Substitutions in an antibody Fv modelled against an MmcQ/YjbR family DNA-binding protein

The target is an MmcQ/YjbR family DNA-binding protein from the PVC group.

Target sequence (residues cited without a prefix): MTADEFRRLALAVPTSFEQSHMRHPDFRVAGKIFASLGVPDEVKLAPDQQRAFIKKAPKIFKPCPGAWGRRGYTNVYLPVAGVAVVREALDAAAKNACLKKK

Starting Fv (heavy chain H: and light chain L:, each numbered sequentially): VH: EVQLVESGGGLMRPGGSLKLSCAASGFTFSEYSMSWVRQTPEKRLEWVAYIGDDGSDKYYADTEKGRFTISRDNAKNTLYLQLSSLKIEDTAMYYCVRIDDDHPFMDYWGQGTSVTVSS VL: DIKMTQSPSSMYASLGERVTFTCKASQDVHLYVSWFQQRPGKSPKTLIYRALFLHDGVPSRFSGSGSGQDYSLTISSLEYEDMGVYFCLQNFEEPQTFGGGTKLELK

Here is the predicted structure of the unmutated complex.
């Protein structure tokens, strides 16, 4: 999928909105980032969710490098990413943000 | 306004134990990860420990030390650091630090509490 | 452990000058770098996070740059209140590690 398709999926999450960090979009719900584009293309999953999505679609999902990848932060490889599995990942990440909302 | 107030520092002999506290106010404490950072007499900054917002995730600068335990009480809005088997090298100003988990970084620092270990 | 190297340990500059601090990591830290200012007798204050982003309430004369192993903090025009010690930190891997600091003194 393209970055514009990913953006549309992220914004389809109820109450989500887009904000920029140094011209790099991030997507927020309940004031928390759940996904981003460009630096990097990412979803913020829990570690058990990350393992499940990587097992399901290892060509699409990889852990972020370093300690944050071990904590569930997950890179998304857009060129081979299908809509259904990315929507599922975005929904999971958005749910986590809502559960930890301020 | 975000406020972090450390206490419990003092003068100790080697081998002693001390529990530091950090009282948090001006934000929802249970929504933030926290860290302890210390500053040595030589002015070097050293990360000591990290604790997740619900207290489940803990990371320490040196696992071989095993002498320090980070904990939190979200009902009391208080962060703790238990120091055991104190060494002269543990002499430092100890800072309570709030973590912004969205970009993960240290966003606010307390005023510090002084720990001196001497024989 | 990842070593963060700051040199020199001190520098002198005049009001209005452009000042650049450097920090080198012993390996790629993927922009997981923060910068802190410590004024005399005060606790550290966060200036920059994720190598590039200005923290709330920090004057726009401060900026961060870098990638990989090499990171910089710049003050575009030095003001009197900018005197103090500047530290970098990597939080890419545990243990998180600070640089040794660079003291900025008024000329």
């Amino acid at each position: 999928m393209t970055a514009d398709e990913f953006r549309r999926l992220a914004l389809a999450v109820p109450t989500s909105f887009e904000q920029s960090h140094m011209r790099h979009p991030d997507f927020r719900v309940a004031g928390k980032i759940f996904a981003s584009l460009g630096v990097p293309d990412e979803v913020k999953l829990a570690p058990d969710q990350q393992r499940a999505f990587i097992k399901k679609a290892p060509k699409i999902f990889k852990p972020c490098p370093g300690a944050w990848g071990r904590r569930g932060y997950t890179n998304v490889y857009l060129p081979v990413a299908g809509v259904a599995v990315v929507r599922e990942a975005l929904d999971a990440a958005a749910k986590n943000a809502c559960l930890k909302k301020k | 306004e975000v406020q972090l107030v450390e206490s419990g520092g003092g003068l100790m002999r080697p081998g002693g134990s001390l529990k530091l506290s950090c009282a948090a106010s001006g934000f929802t404490f249970s929504e933030y990860s926290m860290s302890w950072v210390r500053q040595t007499p030589e002015k070097r900054l050293e990360w000591v420990a990290y604790i997740g917002d619900d207290g489940s995730d803990k990371y320490y600068a040196d696992t071989e030390k095993g002498r320090f335990t980070i904990s939190r009480d979200n009902a009391k809005n208080t962060l703790y650091l238990q120091l055991s088997s104190l060494k002269i090298e543990d002499t430092a100003m100890y800072y309570c630090v709030r973590i912004d988990d969205d970009h993960p970084f240290m966003d606010y620092w307390g005023q510090g509490t002084s720990v001196t270990v001497s024989s | 452990d990842i070593k963060m190297t700051q040199s020199p340990s001190s520098m002198y500059a005049s009001l209005g000058e452009r000042v650049t601090f450097t920090c080198k990591a012993s390996q790629d830290v993927h922009l997981y770098v923060s910068w802190f200012q410590q004024r005399p007798g005060k606790s550290p204050k966060t200036l920059i996070y994720r190598a590039l982003f200005l923290h709330d309430g920090v004057p726009s004369r401060f900026s961060g740059s870098g990638s990989g192993q090499d990171y910089s903090l710049t003050i575009s025009s030095l003001e009197y209140e900018d005197m103090g010690v500047y530290f970098c930190l990597q939080n890419f891997e545990e243990p998180q590690t600070f640089g040794g600091g660079t003291k900025l003194e008024l000329k």

All structures and outcomes described here are computed, and none comes from a binding measurement.

1. The first design combines H:Y50D in CDR-H2 with L:Y32L in CDR-L1 and ranks worse than the starting Fv, which remains the running best. Originally, H:Y50 grazes R71 and L:Y32 lies against W68, both on a helical part of the target. The variant cannot be placed with confidence, so its contacts are unknown. Removing two aromatic rings may cost packing surface, but the effect cannot be assigned to either substitution.

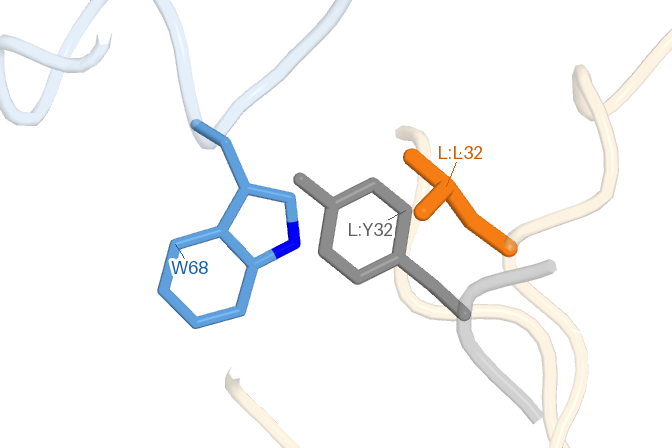
L:Y32L beside target W68, with the old side chain in gray, the new one in orange and the target in blue. These views use one predicted model apiece and draw its polar contacts as dashes; the description keeps to bonds found in a majority of the models.

2. L:E93Y, in CDR-L3, underperforms by a wide margin in silico and is dropped. The glutamate rests against G66 and forms a salt bridge with R70. No reliable pose emerges for the tyrosine variant. A bulky, neutral ring cannot replace the charge pairing, which probably accounts for the decline, although crowding near G66 could also contribute.

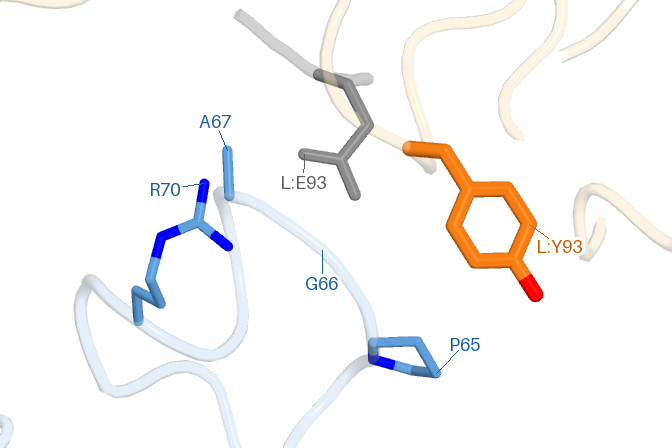
L:E93Y with target P65, G66, A67 and R70.

3. L:F53L, in CDR-L2, is predicted to be tolerated, with no gain over the running best. The phenylalanine covers H21 and M22, whereas the leucine leans on H24. This patch appears to accept either hydrophobic side chain, and L:F53 is retained.

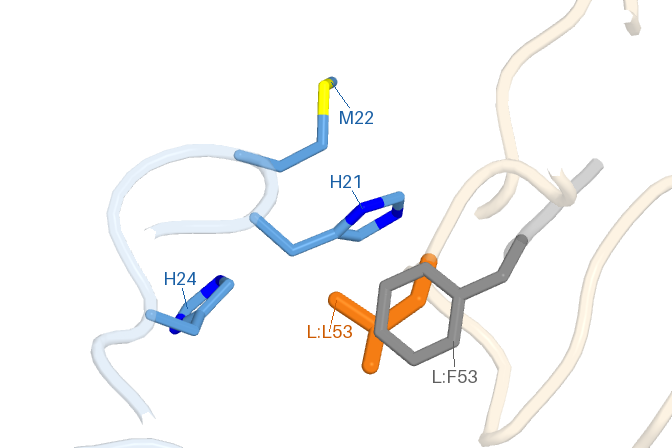
L:F53L with target H21, M22 and H24.

4. With L:F92M in CDR-L3, the modelled interface improves, and this design becomes the running best. The phenylalanine contacts the loop residues P65 and G66. Methionine gives up G66 but keeps both P65 and the main-chain hydrogen bond to A67. Elsewhere, L:Y32 now reaches P65 and H:H103 reaches H24. A flexible, unbranched side chain may fit the loop more easily than a rigid ring, letting its neighbours settle closer.

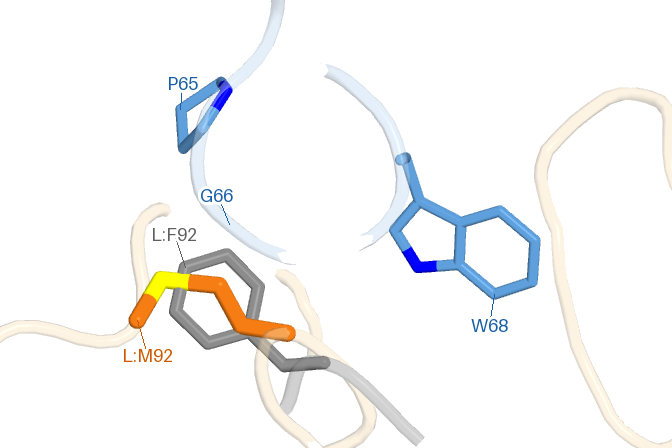
L:F92M with target P65, G66 and W68.

5. H:Y59L in CDR-H2, paired with the framework substitution L:Y49G, ranks about level with the running best and is not kept. H:Y59 packs against R71, which the leucine only brushes. L:Y49 both stacks against and hydrogen-bonds to H21, while glycine leaves just a faint contact with M22. Since the loss of both rings has little net effect, neither seems essential.

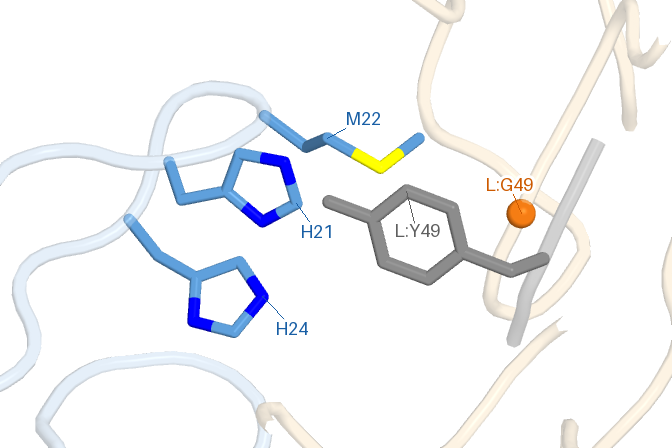
L:Y49G with target H21, M22 and H24.

6. L:E94I, in CDR-L3, is predicted to leave binding much as it was. The glutamate's salt bridge with R71 gives way to a nonpolar contact between isoleucine and A67. At the same time, H:D57 forms a salt bridge with R71, and H:Y50 packs against that arginine and hydrogen-bonds to it. The heavy chain thus appears to compensate for the missing acid. The running best keeps L:E94.

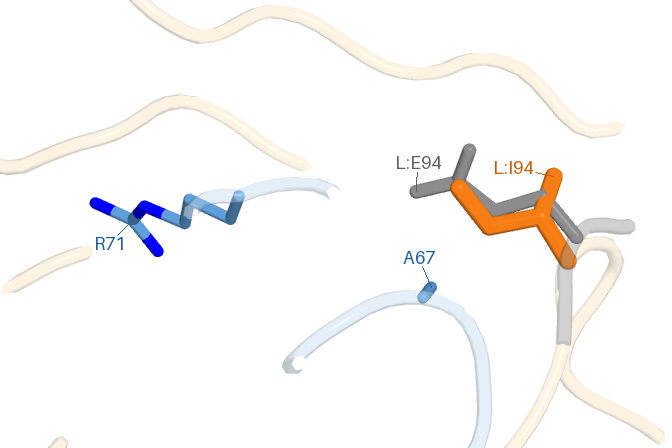
L:E94I with target A67 and R71.

7. L:N91S, also in CDR-L3, makes no appreciable difference in silico and is set aside. Asparagine and serine both hydrogen-bond to W68 through the binder's backbone, which may be why the smaller polar side chain suffices. A new contact between H:E31 and G31 brings no evident benefit.

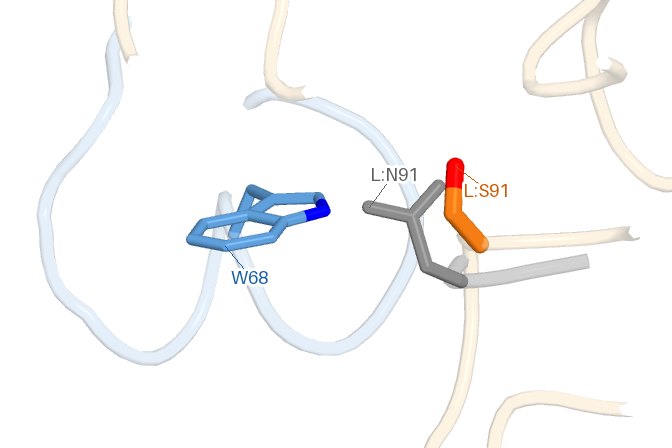
L:N91S with target W68.

8. The modelled interface is about as good with L:L54T, in CDR-L2, as without it. Leucine sits against M22, and the shorter, more polar threonine scarcely reaches it. This hydrophobic contact seems to contribute little, and the running best is unchanged.

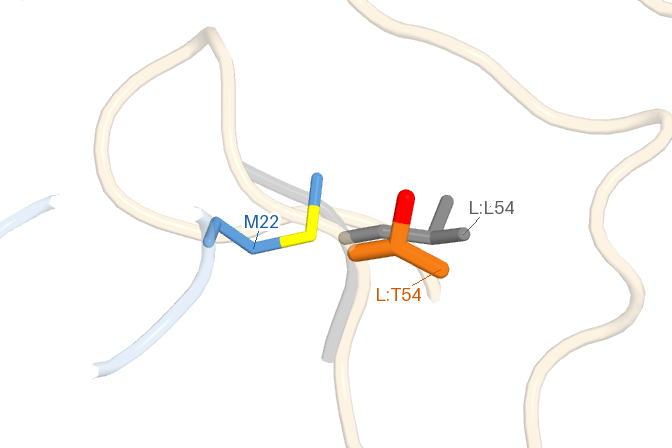
L:L54T with target M22.

9. H:D101H, in CDR-H3, is predicted to be neutral and is not carried forward. In the running best, the aspartate is only in marginal contact with K44 and Y73. The histidine hydrogen-bonds to K44 through its backbone, and H:Y59 gains a hydrogen bond to R71, while L:F53 loses contact with H24. These shifts may offset one another, and the negative charge appears dispensable despite the nearby lysine.

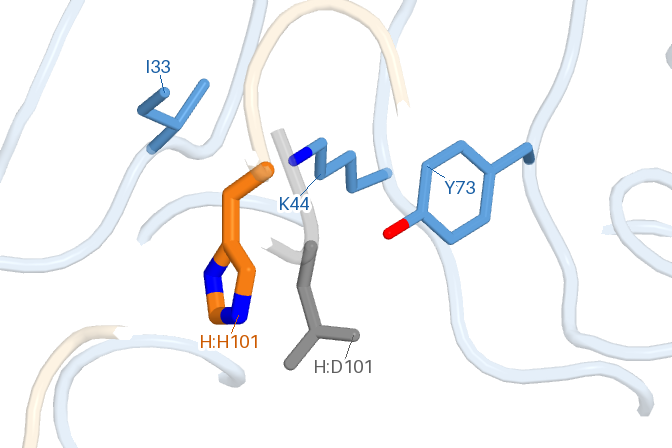
H:D101H with target I33, K44 and Y73.

10. L:N91K is predicted to diminish binding and is discarded. The backbone hydrogen bond to W68 persists, so the contacts do not explain the result. Given that serine is tolerated here, the length or positive charge of lysine may be a poor match for the space beside W68.

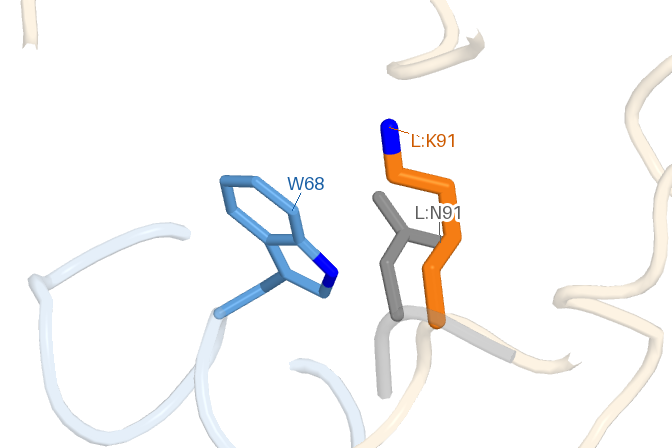
L:N91K with target W68.

11. H:Y59W, together with H:P104K in CDR-H3, ranks alongside the running best without replacing it. Tryptophan packs against R71 as tyrosine does. Lysine preserves the proline's contact with W68, extends to Y73 and forms a salt bridge with E42. Nearby, H:D100 hydrogen-bonds to H21, H:H103 meets V39 and H:F105 meets M22, while L:F53 parts from H24. The added contacts yield no net advantage, perhaps because replacing proline costs the loop some rigidity, though the individual effects are unresolved.

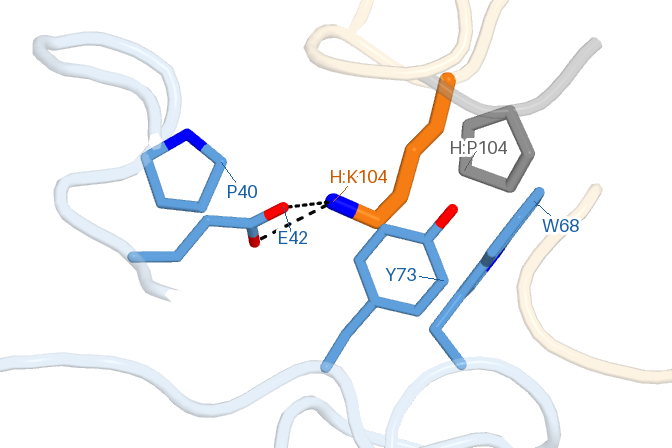
H:P104K with target P40, E42, W68 and Y73.

12. L:Y49S is predicted to be tolerated but offers no improvement, so the tyrosine stays. Like glycine in design 5, serine forfeits the packing and hydrogen bond with H21 and only skims M22. H:F105 now packs against M22, and L:R50 hydrogen-bonds to the backbone of V39. Neighbouring residues seem able to make up for the missing ring.

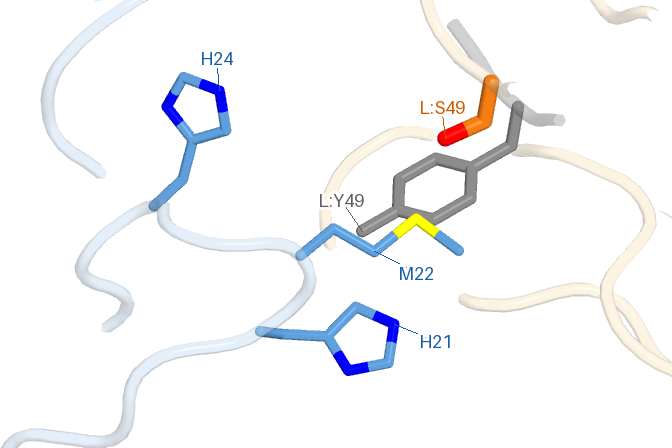
L:Y49S with target H21, M22 and H24.

13. H:D102N, in CDR-H3, performs about as well as the running best in silico and is not adopted. The aspartate lies against I33 and makes a backbone hydrogen bond to K44. Asparagine instead hydrogen-bonds to D26, an acid better suited to an amide than to another carboxylate. The exchange appears roughly even.

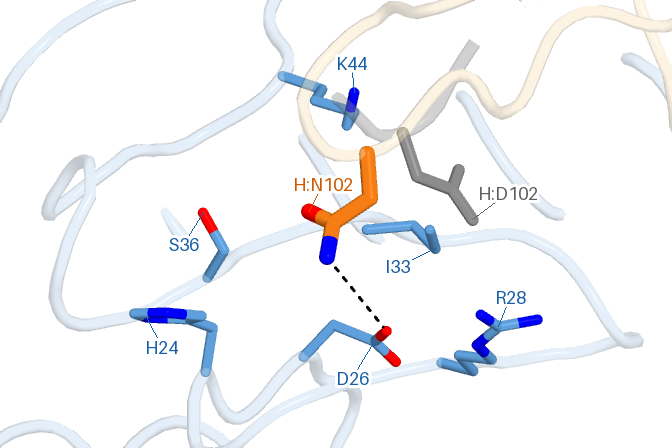
H:D102N with target H24, D26, R28, I33, S36 and K44.

14. With L:M92Y, the modelled interface deteriorates, and methionine is retained. Tyrosine keeps the P65 contact and the main-chain bond to A67, and it touches G66 as the original phenylalanine does. However, L:Y32 loses its contact with P65. Both aromatic residues rank below methionine, which suggests that a ring here hinders packing around the target loop.

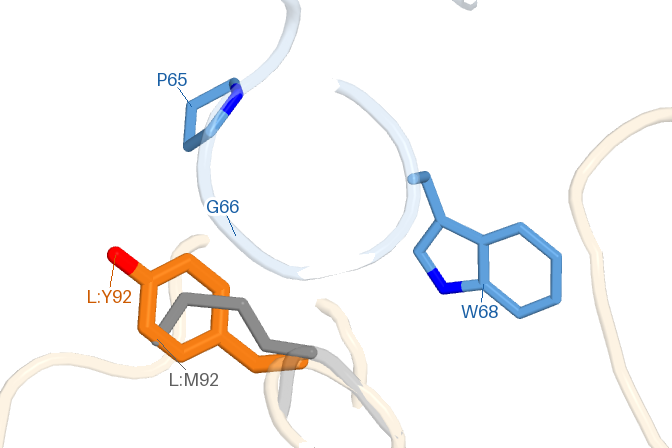
L:M92Y with target P65, G66 and W68.

15. H:Y59E combined with L:Y32F outperforms the running best in silico and takes its place. The glutamate only grazes R71, where the tyrosine packs against it, but H:D57 now forms a salt bridge with that arginine and H:Y50 packs against it. L:F32 keeps the W68 contact and exchanges P65 for C64, while H:P104 gains Y73. A more acidic setting for R71 and a less polar ring beside W68 are both plausible causes, and neither substitution is tested alone.

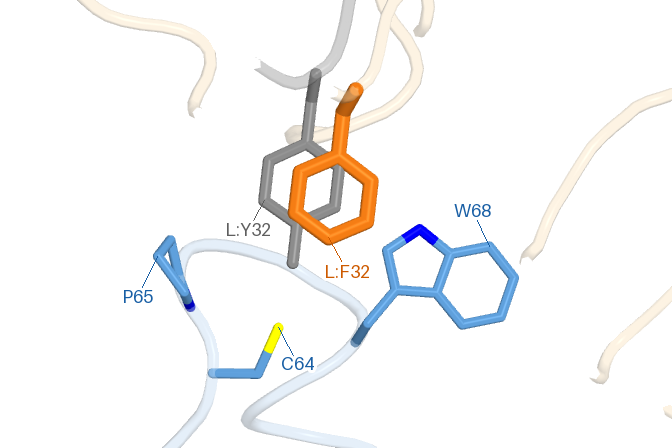
L:Y32F with target C64, P65 and W68.

The best design overall is design 15, which carries L:F92M, H:Y59E and L:Y32F. It ranks far better than the starting Fv, and its interface is predicted with moderate confidence.

Final Fv: VH: EVQLVESGGGLMRPGGSLKLSCAASGFTFSEYSMSWVRQTPEKRLEWVAYIGDDGSDKEYADTEKGRFTISRDNAKNTLYLQLSSLKIEDTAMYYCVRIDDDHPFMDYWGQGTSVTVSS VL: DIKMTQSPSSMYASLGERVTFTCKASQDVHLFVSWFQQRPGKSPKTLIYRALFLHDGVPSRFSGSGSGQDYSLTISSLEYEDMGVYFCLQNMEEPQTFGGGTKLELK

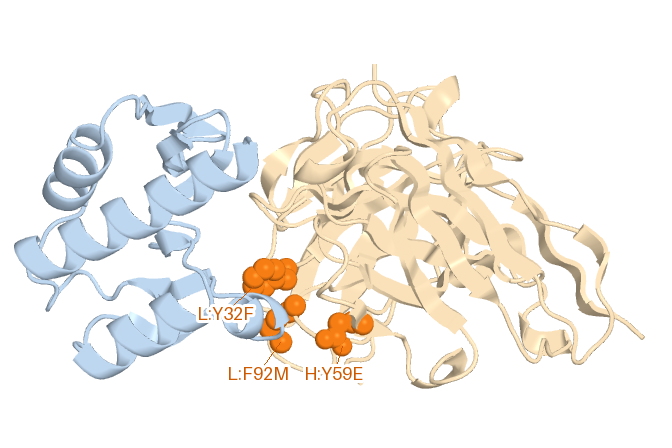
The final complex, with the target in pale blue, the binder in pale orange and the side chains that differ from the start as orange spheres.

The predictions favor a binder that grips the target's loop and helix from C64 to R71. They favor glutamate at L:93 to pair with R70, flexible methionine at L:92 against P65, and a small polar residue at L:91, whose backbone bonds to W68. In the best model, W68 is flanked by the rings of L:F32, H:Y50 and H:P104, although their separate contributions are not established. R71 appears to want an acidic partner, which L:E94, H:D57 or both can supply.

The patch around H21, M22 and H24 is more permissive, accepting smaller side chains at L:49, L:53 and L:54. The tested polar replacements at H:101 and H:102, near I33, K44 and Y73, are likewise neutral. The predictions argue most strongly against tyrosine at L:93, and also against phenylalanine or tyrosine at L:92, lysine at L:91, and the combination of H:Y50D with L:Y32L.